Q: The target is an FeS cluster biogenesis domain-containing protein: MELEIDAAVQAKLLSKLGPDKRVLLSYNDGVGPYSHHGLIALQVDFQIVIIAADMPMTDYEASLTTNLGTWYVKGYSTSLLDERMRLTLNTTYGTIQLSGNEMIDDNVEIVDASHNV

The starting nanobody, numbered sequentially along its chain, is: QVQLVESGGGVVQPGRSLRLSCAASGFTASFRAMGWYRQAPGKQRELVARILRISGGANYADSVKGRFTISRDNSKNTMYLQMNSLKPEDTAVYYCAARRQRRRSDDGIHWGQGTQVTVSS

Predicted structure:
Amino acid sequence: MELEIDAAVQAKLLSKLGPDKRVLLSYNDGVGPYSHHGLIALQVDFQIVIIAADMPMTDYEASLTTNLGTWYVKGYSTSLLDERMRLTLNTTYGTIQLSGNEMIDDNVEIVDASHNV
Amino acid sequence: QVQLVESGGGVVQPGRSLRLSCAASGFTASFRAMGWYRQAPGKQRELVARILRISGGANYADSVKGRFTISRDNSKNTMYLQMNSLKPEDTAVYYCAARRQRRRSDDGIHWGQGTQVTVSS
């Protein structure tokens, strides 16, 4: 399972990445330490969540190979993903899109949880 | 086509319980989330409860936490809302709703017809 991250998306991530960080492609379903329950409509989305390397990985037991290193996912969410995927920037709306065989999520948010207090 | 049919609404006294049902048909395997909205007279439609298809995770509006429970029976393609300790402010039309994975295509949410719940002495 592979994820290619376009240069425009990399540019939004680079200041938040580092050897002391881990990156999650998090299915935002309220399960686990980084899926918070805001009761927002019936929204079912993926988020890019950045955590510190020493923070818990509960529920994020599967991995993706990316051109920015290994990212982690909830194992059961892999049924919503494809073997080859891409993150691209929609320049009209400034939104990050996740696609595989078809569009998976057209508005992927970046959440920096590495400094949660 | 996707169809959502609510049932179980009615008139009850405060403090009583009701159980709403939502029977789903069509491409139900494509849903990622199902939930209940309600709309009281003169107010905007609000999300009451949501359940996720894959994880089974449930979320509630603050106004119903501890009193309402959402559940799903996959063998019957039916979602339920158990409403305990009903209050007059729970009076509304309740709508079943379901959503596929978020996309840019037209409607992302499928709606039922609604069922009236009235809580009055």
């Amino acid at each position: 399972m592979e994820l290619e991250i376009d240069a425009a998306v990399q540019a939004k991530l680079l200041s938040k990445l580092g050897p002391d960080k881990r990156v999650l492609l998090s299915y935002n379903d309220g399960v686990g330490p980084y899926s918070h329950h805001g009761l927002i409509a019936l929204q079912v989305d993926f988020q890019i969540v950045i955590i510190a390397a020493d923070m818990p990985m509960t529920d994020y037991e599967a991995s993706l190979t990316t051109n920015l290193g290994t990212w982690y996912v909830k194992g059961y969410s892999t049924s919503l993903l494809d073997e080859r995927m891409r993150l691209t920037l929609n320049t009209t709306y400034g939104t990050i899109q996740l696609s595989g065989n078809e569009m998976i999520d057209d508005n992927v948010e970046i959440v920096d949880a590495s400094h949660n207090v | 086509q996707v169809q959502l049919v609510e049932s179980g609404g009615g008139v009850v006294q405060p403090g009583r319980s009701l159980r709403l049902s939502c029977a789903a048909s069509g491409f139900t395997a494509s849903f990622r989330a199902m939930g209940w909205y309600r709309q009281a007279p003169g107010k905007q439609r609000e999300l009451v409860a949501r359940i996720l298809r894959i994880s089974g995770g449930a979320n509630y509006a603050d106004s119903v936490k501890g009193r309402f429970t959402i559940s799903r029976d996959n063998s019957k393609n039916t979602m339920y809302l158990q409403m305990n300790s009903l209050k007059p402010e729970d009076t509304a039309v309740y709508y079943c709703a379901a959503r596929r994975q978020r996309r840019r295509s037209d409607d992302g949410i499928h709606w039922g017809q609604g069922t009236q719940v009235t809580v009055s002495s």

A: Every structure and binding verdict here comes from computation, not measurement.

Q: Does L52->G/A97->Y/A98->I/R99->T impair the nanobody's predicted binding to the target?

A: Yes, predicted binding is impaired. In the starting binder, L52 in CDR2 rests against target D29, while R99 in CDR3 leans on target L42, which binder A97 and A98 only graze. The variant cannot be placed reliably, so its contacts are unknown, and no single substitution can be blamed. The starting design remains the baseline.

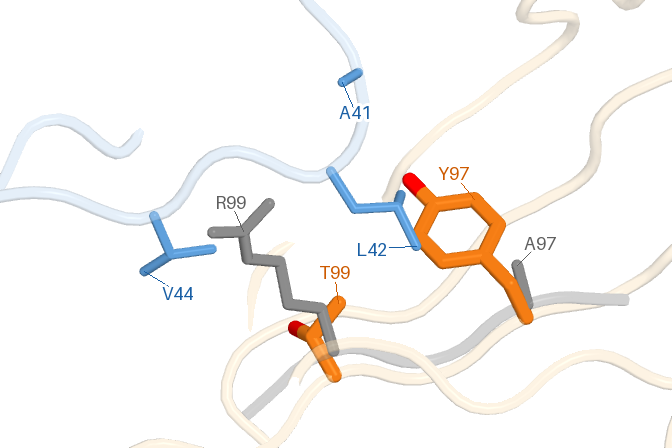
R99->T and A97->Y are laid onto the earlier pose, with old side chains gray, new ones orange, and target A41, L42 and V44 blue. These views use one predicted model apiece and draw its polar contacts as dashes; only those that persist from model to model count as bonds in the text.

Q: Does Q101->L compromise modelled binding relative to the baseline?

A: Yes, it is predicted to compromise it. This CDR3 glutamine hydrogen-bonds to the backbone of target I104. A leucine side chain cannot do that, which may explain the loss, though there is no dependable pose to confirm it.

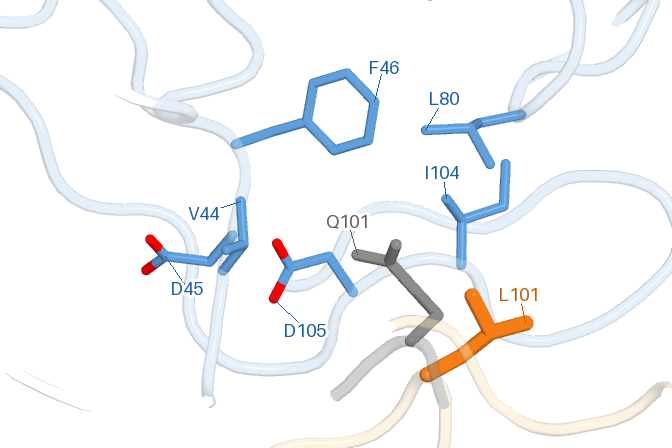
Q101->L is shown with target V44, D45, F46, L80, I104 and D105.

Q: Would G35->R/R50->L/N59->L/Q101->M make a stronger or a weaker candidate?

A: Weaker, the prediction suggests. In the baseline, binder R50 lies against target L42, binder G35 brushes the same leucine, and binder N59 skims target H37 and L39. The hydrogen-bonding glutamine at binder position 101 is also replaced again. The variant's placement is uncertain, and the individual effects cannot be separated.

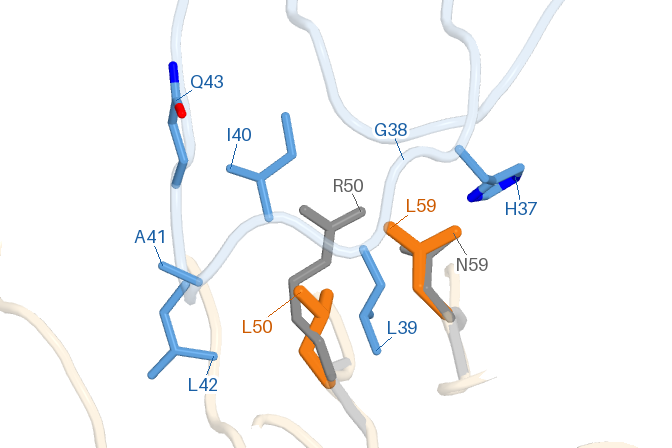
R50->L and N59->L are laid onto the earlier pose, beside target H37 through Q43.

Q: Does S55->E/Q101->L/R103->L/R104->L weaken or strengthen the predicted association?

A: It weakens the modelled association. Binder S55 hydrogen-bonds to target D29, binder Q101 to the target backbone, and binder R104 to target T95 and D106, while binder R103 hardly reaches the target. Disturbing so much polar contact at once is plausibly costly, but no trustworthy pose emerges to show which change matters.

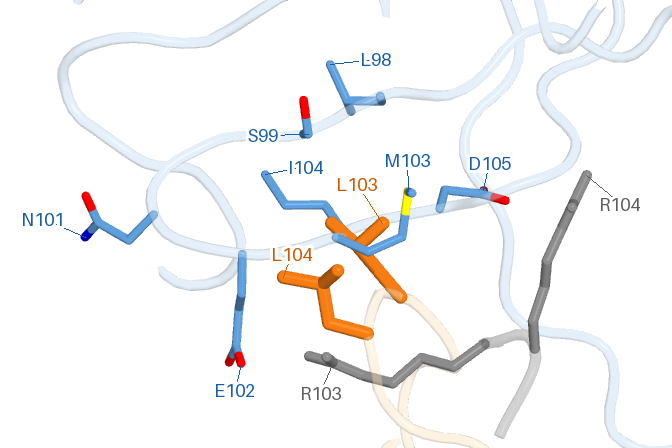
R104->L and R103->L are laid onto the earlier pose, near target E102, M103, I104 and D105.

Q: Would T28->V/F31->L/R53->S/R103->G be expected to bind less well than the baseline?

A: No; better binding is predicted. Binder positions 28, 31 and 53 make no lasting target contact before or after. Position 103 goes from grazing target D106 to grazing M103 and I104. Elsewhere, binder N59 settles against target L39, and binder R104 loses its hydrogen bonds to target T95 and D106. These contacts do not clearly explain the gain, and the credit belongs to the group. All four substitutions enter the baseline.

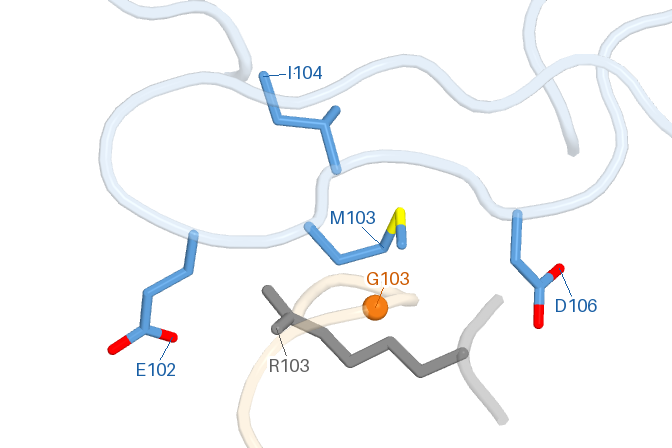
R103->G is shown with target E102, M103, I104 and D106.

Q: Suppose someone swaps in R99->E. Would that be an upgrade?

A: No, a large predicted downgrade. In the current baseline, binder R99 lies along target Q43 and hydrogen-bonds to it. With glutamate, no reliable pose is found. A shorter side chain of opposite charge probably cannot reproduce arginine's reach and hydrogen-bond donation, so R99 stays.

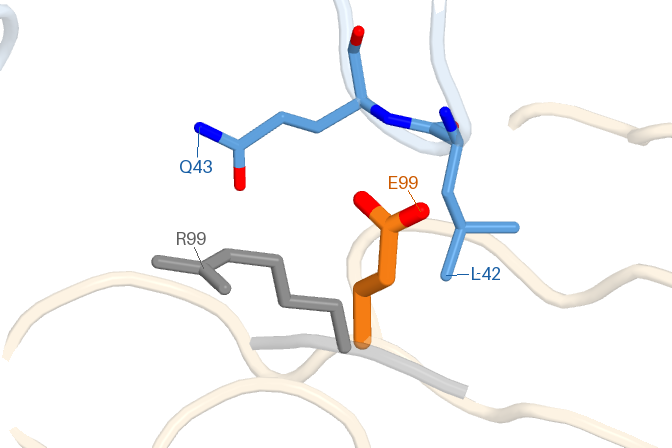
R99->E is laid onto the earlier pose, next to target L42 and Q43.

Q: Does M34->L impair computed binding?

A: No; predicted binding is left intact. Methionine and leucine at this CDR1 position both make only glancing contact with target L42, so the interface seems indifferent to the exchange. The baseline keeps methionine.

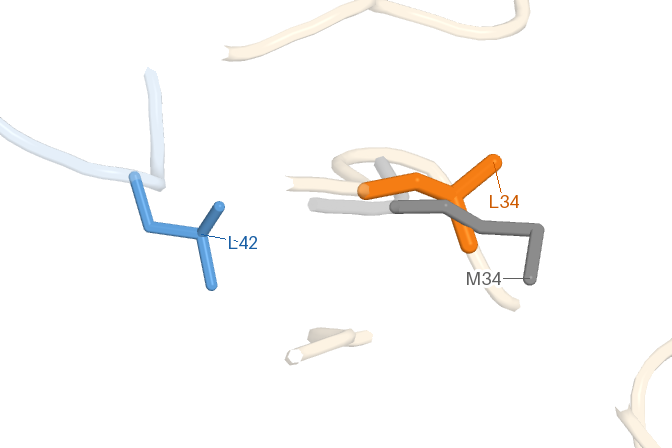
M34->L is shown with target L42.

Q: Does M34->I compromise modelled binding relative to the baseline?

A: No, it is predicted to match it. Isoleucine, like methionine, just brushes target L42. Binder R102 trades salt bridges with target D45 and D106 for a bridge to D82 and contact with I104, apparently an even exchange. The substitution is not carried forward.

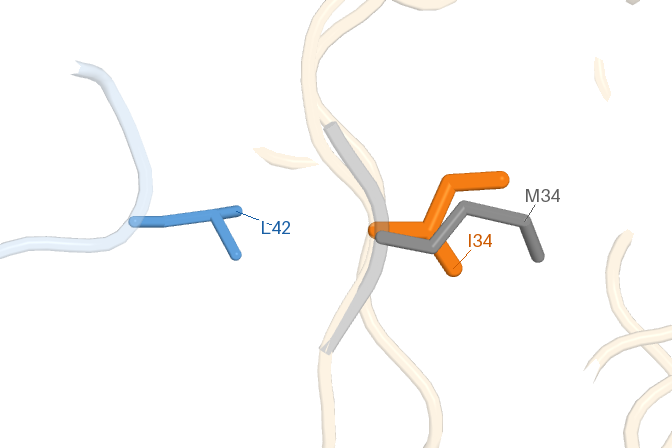
M34->I is shown with target L42.

Q: Would R32->L make a stronger or a weaker candidate?

A: Stronger, by the prediction. The CDR1 arginine rests on target L80, whereas leucine reaches both L80 and V44, and a nonpolar side chain plausibly suits that greasy pair better. The pose also shifts. Binder Y37 gains a hydrogen bond to the backbone of target L42, and binder R50 bonds to the backbone of target N28 and Q43. Meanwhile, binder L52 leaves target V44, and binder N59 leaves target H37 and L39. Some of the benefit may come from this reseating. L32 joins the baseline.

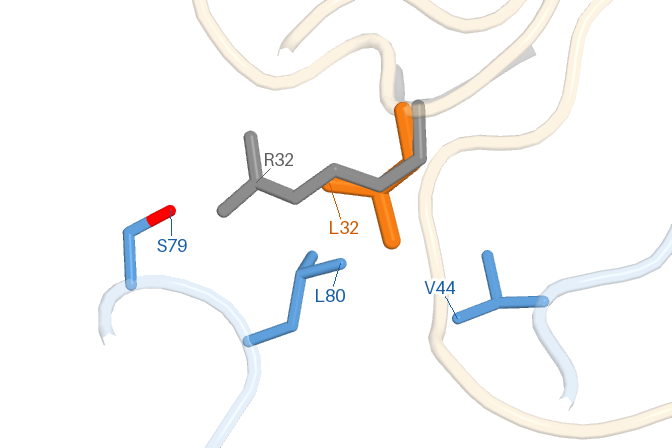
R32->L is shown with target V44, S79 and L80.

Q: Does S55->D weaken or strengthen the modelled association?

A: It greatly weakens the predicted association. The CDR2 serine hydrogen-bonds to target D29 and sits against both D29 and Y76. Aspartate stays on Y76 and bonds to its backbone, but gives up D29, probably because the two carboxylates repel. Binder R50 gains a salt bridge with target D29 while losing its bond to the target N28 backbone, and binder L32 and A33 lose their respective contacts with target V44 and L42. Serine stays.

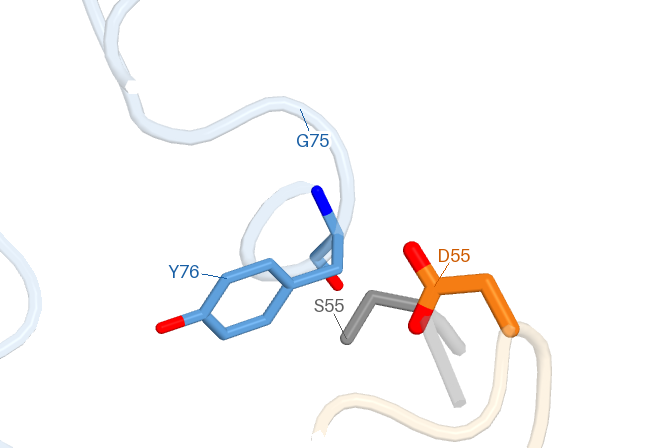
S55->D is shown with target G75 and Y76, the old binder laid onto the new pose.

Q: Would I109->H be expected to bind less well than the baseline?

A: Yes, weaker binding is predicted. Both side chains at this CDR3 position lie against target L42, but the more polar histidine is probably a poorer partner for leucine. Binder Y37 and R99 also lose hydrogen bonds to the target L42 backbone, although binder R50 gains a bond to that of target A41. Isoleucine is retained.

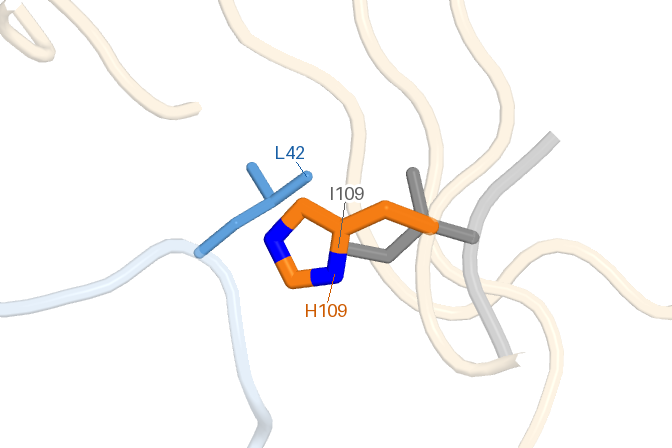
I109->H is shown with target L42.

Q: Suppose someone swaps in L52->V. Would that be an upgrade?

A: Yes, a predicted upgrade. Valine touches target Y27 and D29 just as leucine does, so the differences lie around it. Binder R50 adds a hydrogen bond to the target A41 backbone and contact with V44, and binder I54 reaches target Y27. In exchange, binder L32 loses target V44, and binder Y37 loses target L42. The shorter side chain may let CDR2 settle more closely. V52 becomes part of the baseline.

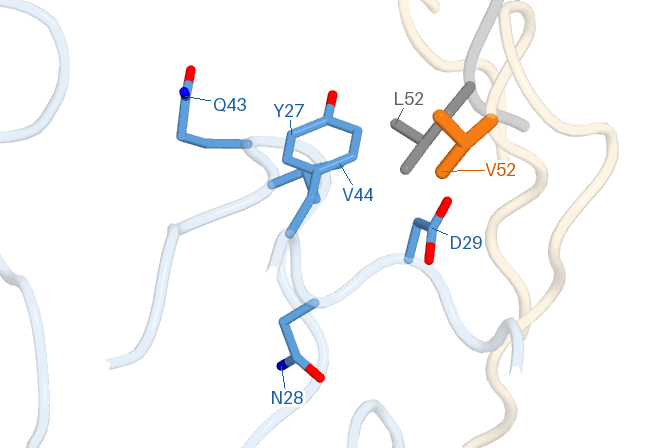
L52->V is shown with target Y27, N28, D29, Q43 and V44.

Q: Does D106->R in the binder impair predicted binding?

A: Yes, computed binding is impaired. Neither side chain at this CDR3 position stays in contact with the target, so the effect appears indirect. Binder R102 picks up target L80 and D82, while binder A33 loses target L42 and binder R50 loses its bonds to the target N28 and Q43 backbone. The charge reversal may rearrange an already arginine-rich loop. Aspartate stays.

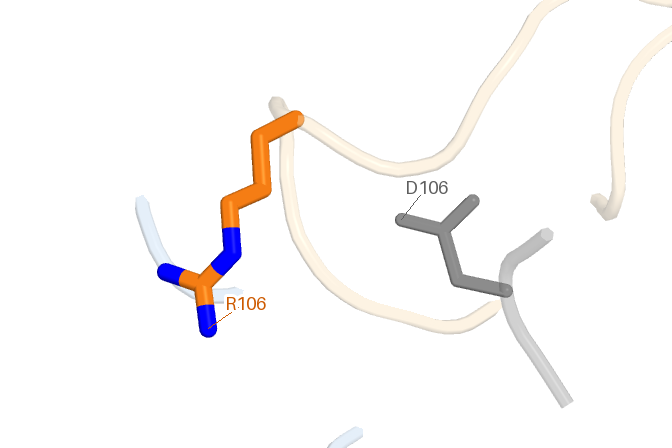
Binder D106->R is shown with the old binder laid onto the new pose and no target residue near enough to draw.

Q: Does R50->N compromise modelled binding relative to the baseline?

A: Yes, the prediction is that it compromises it severely. Binder R50 hydrogen-bonds to the backbone of target N28, A41 and Q43 while lying against L42 and V44. Asparagine keeps contact with L42 but bonds to target H37 instead, and the backbone link between binder A58 and target D29 disappears. Asparagine is probably too short to bridge the target loops as arginine does, and it is not kept.

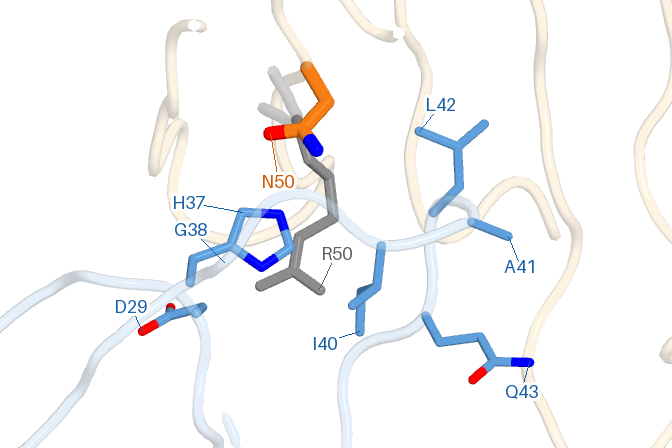
R50->N is shown with target D29, H37, A41, L42 and Q43.

Q: Would R50->I make a stronger or a weaker candidate?

A: Much weaker, the prediction indicates. Isoleucine nestles against target H37, L39 and L42, but its side chain cannot replace arginine's hydrogen bonds to the target backbone. Binder A58 again loses target D29, and new CDR3 contacts with target D45 and I104 do not compensate. With the previous round, this suggests that the position needs both length and hydrogen-bond donors. R50 stays.

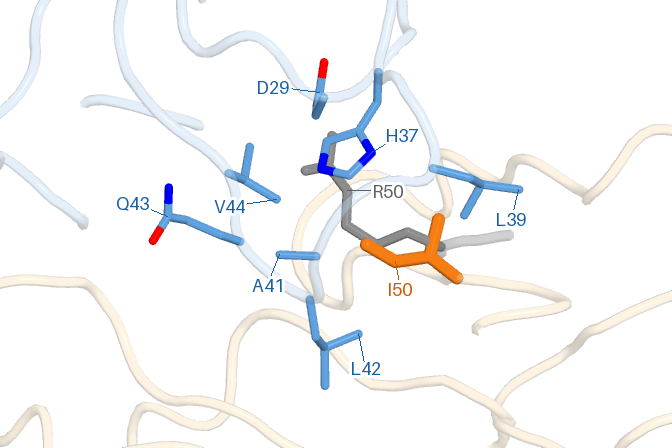
R50->I is shown with target D29, H37, L39 and A41 through V44.

Q: Does M34->Q weaken or strengthen the predicted association?

A: It does neither, as modelled. Glutamine only skims target L42, as methionine does. Even a polar side chain makes little difference here, presumably because the contact is so marginal. The baseline is unchanged.

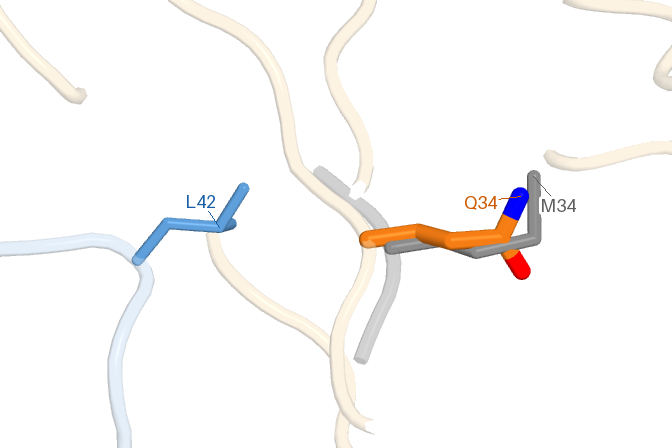
M34->Q is shown with target L42.

Q: Would A58->T be expected to bind less well than the baseline?

A: No, comparable binding is predicted. This CDR2 position hydrogen-bonds to target D29 backbone to backbone, which threonine does as well as alanine. Binder I54 loses contact with target Y27 at no evident cost. The baseline keeps alanine.

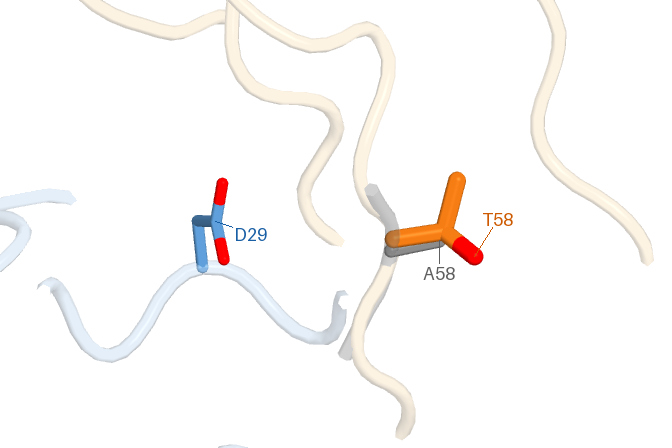
A58->T is shown with target D29.

Q: Suppose someone swaps in A97->P. Would that be an upgrade?

A: No, a predicted downgrade. Alanine and proline both merely graze target L42, so the contacts do not explain it. Proline lacks a backbone amide hydrogen and restricts the chain, which might disturb the base of CDR3. Alanine stays.

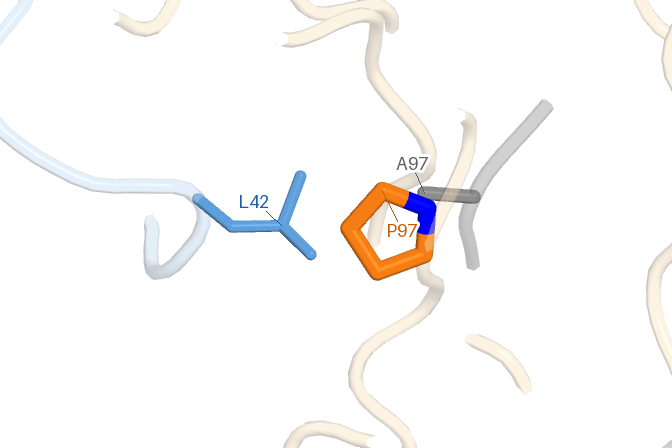
A97->P is shown with target L42.

Q: Which design comes out best overall?

A: The one carrying T28->V/F31->L/R32->L/L52->V/R53->S/R103->G. It is predicted to bind far better than the start, with moderate confidence in the modelled interface. Its sequence is: QVQLVESGGGVVQPGRSLRLSCAASGFVASLLAMGWYRQAPGKQRELVARIVSISGGANYADSVKGRFTISRDNSKNTMYLQMNSLKPEDTAVYYCAARRQRGRSDDGIHWGQGTQVTVSS

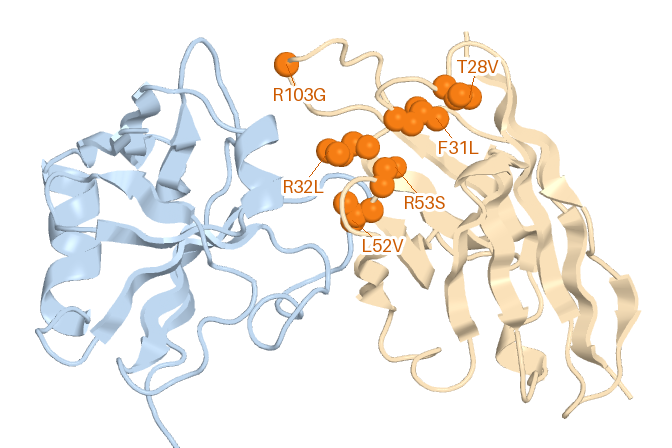
The whole final complex shows the target in pale blue, the binder in pale orange, and side chains that differ from the start as orange spheres.

Q: What does this target want from a binder?

A: The predictions favor a CDR2 that engages the target loops around D29 and L42. Binder position 50 needs arginine's reach and hydrogen bonds to the target backbone. Position 55 suits serine, a small neutral partner for target D29. Valine fares better than leucine at binder position 52, and hydrophobic I54 covers target Y27, Y76 and L80. Binder A58 and N59 add hydrogen bonds to the target backbone.

Beyond CDR2, they favor leucine over arginine at binder position 32, arginine at 99 beside target L42 and Q43, and isoleucine over histidine at 109. Binder A33 and L47 give target L42 nonpolar company. Binder position 34 tolerates leucine, isoleucine or glutamine, and 58 tolerates threonine, without benefit.

On the binder, the predictions argue against acidic residues at 55 or 99, shorter replacements for R50, leucine at 101, proline at 97 and arginine at 106.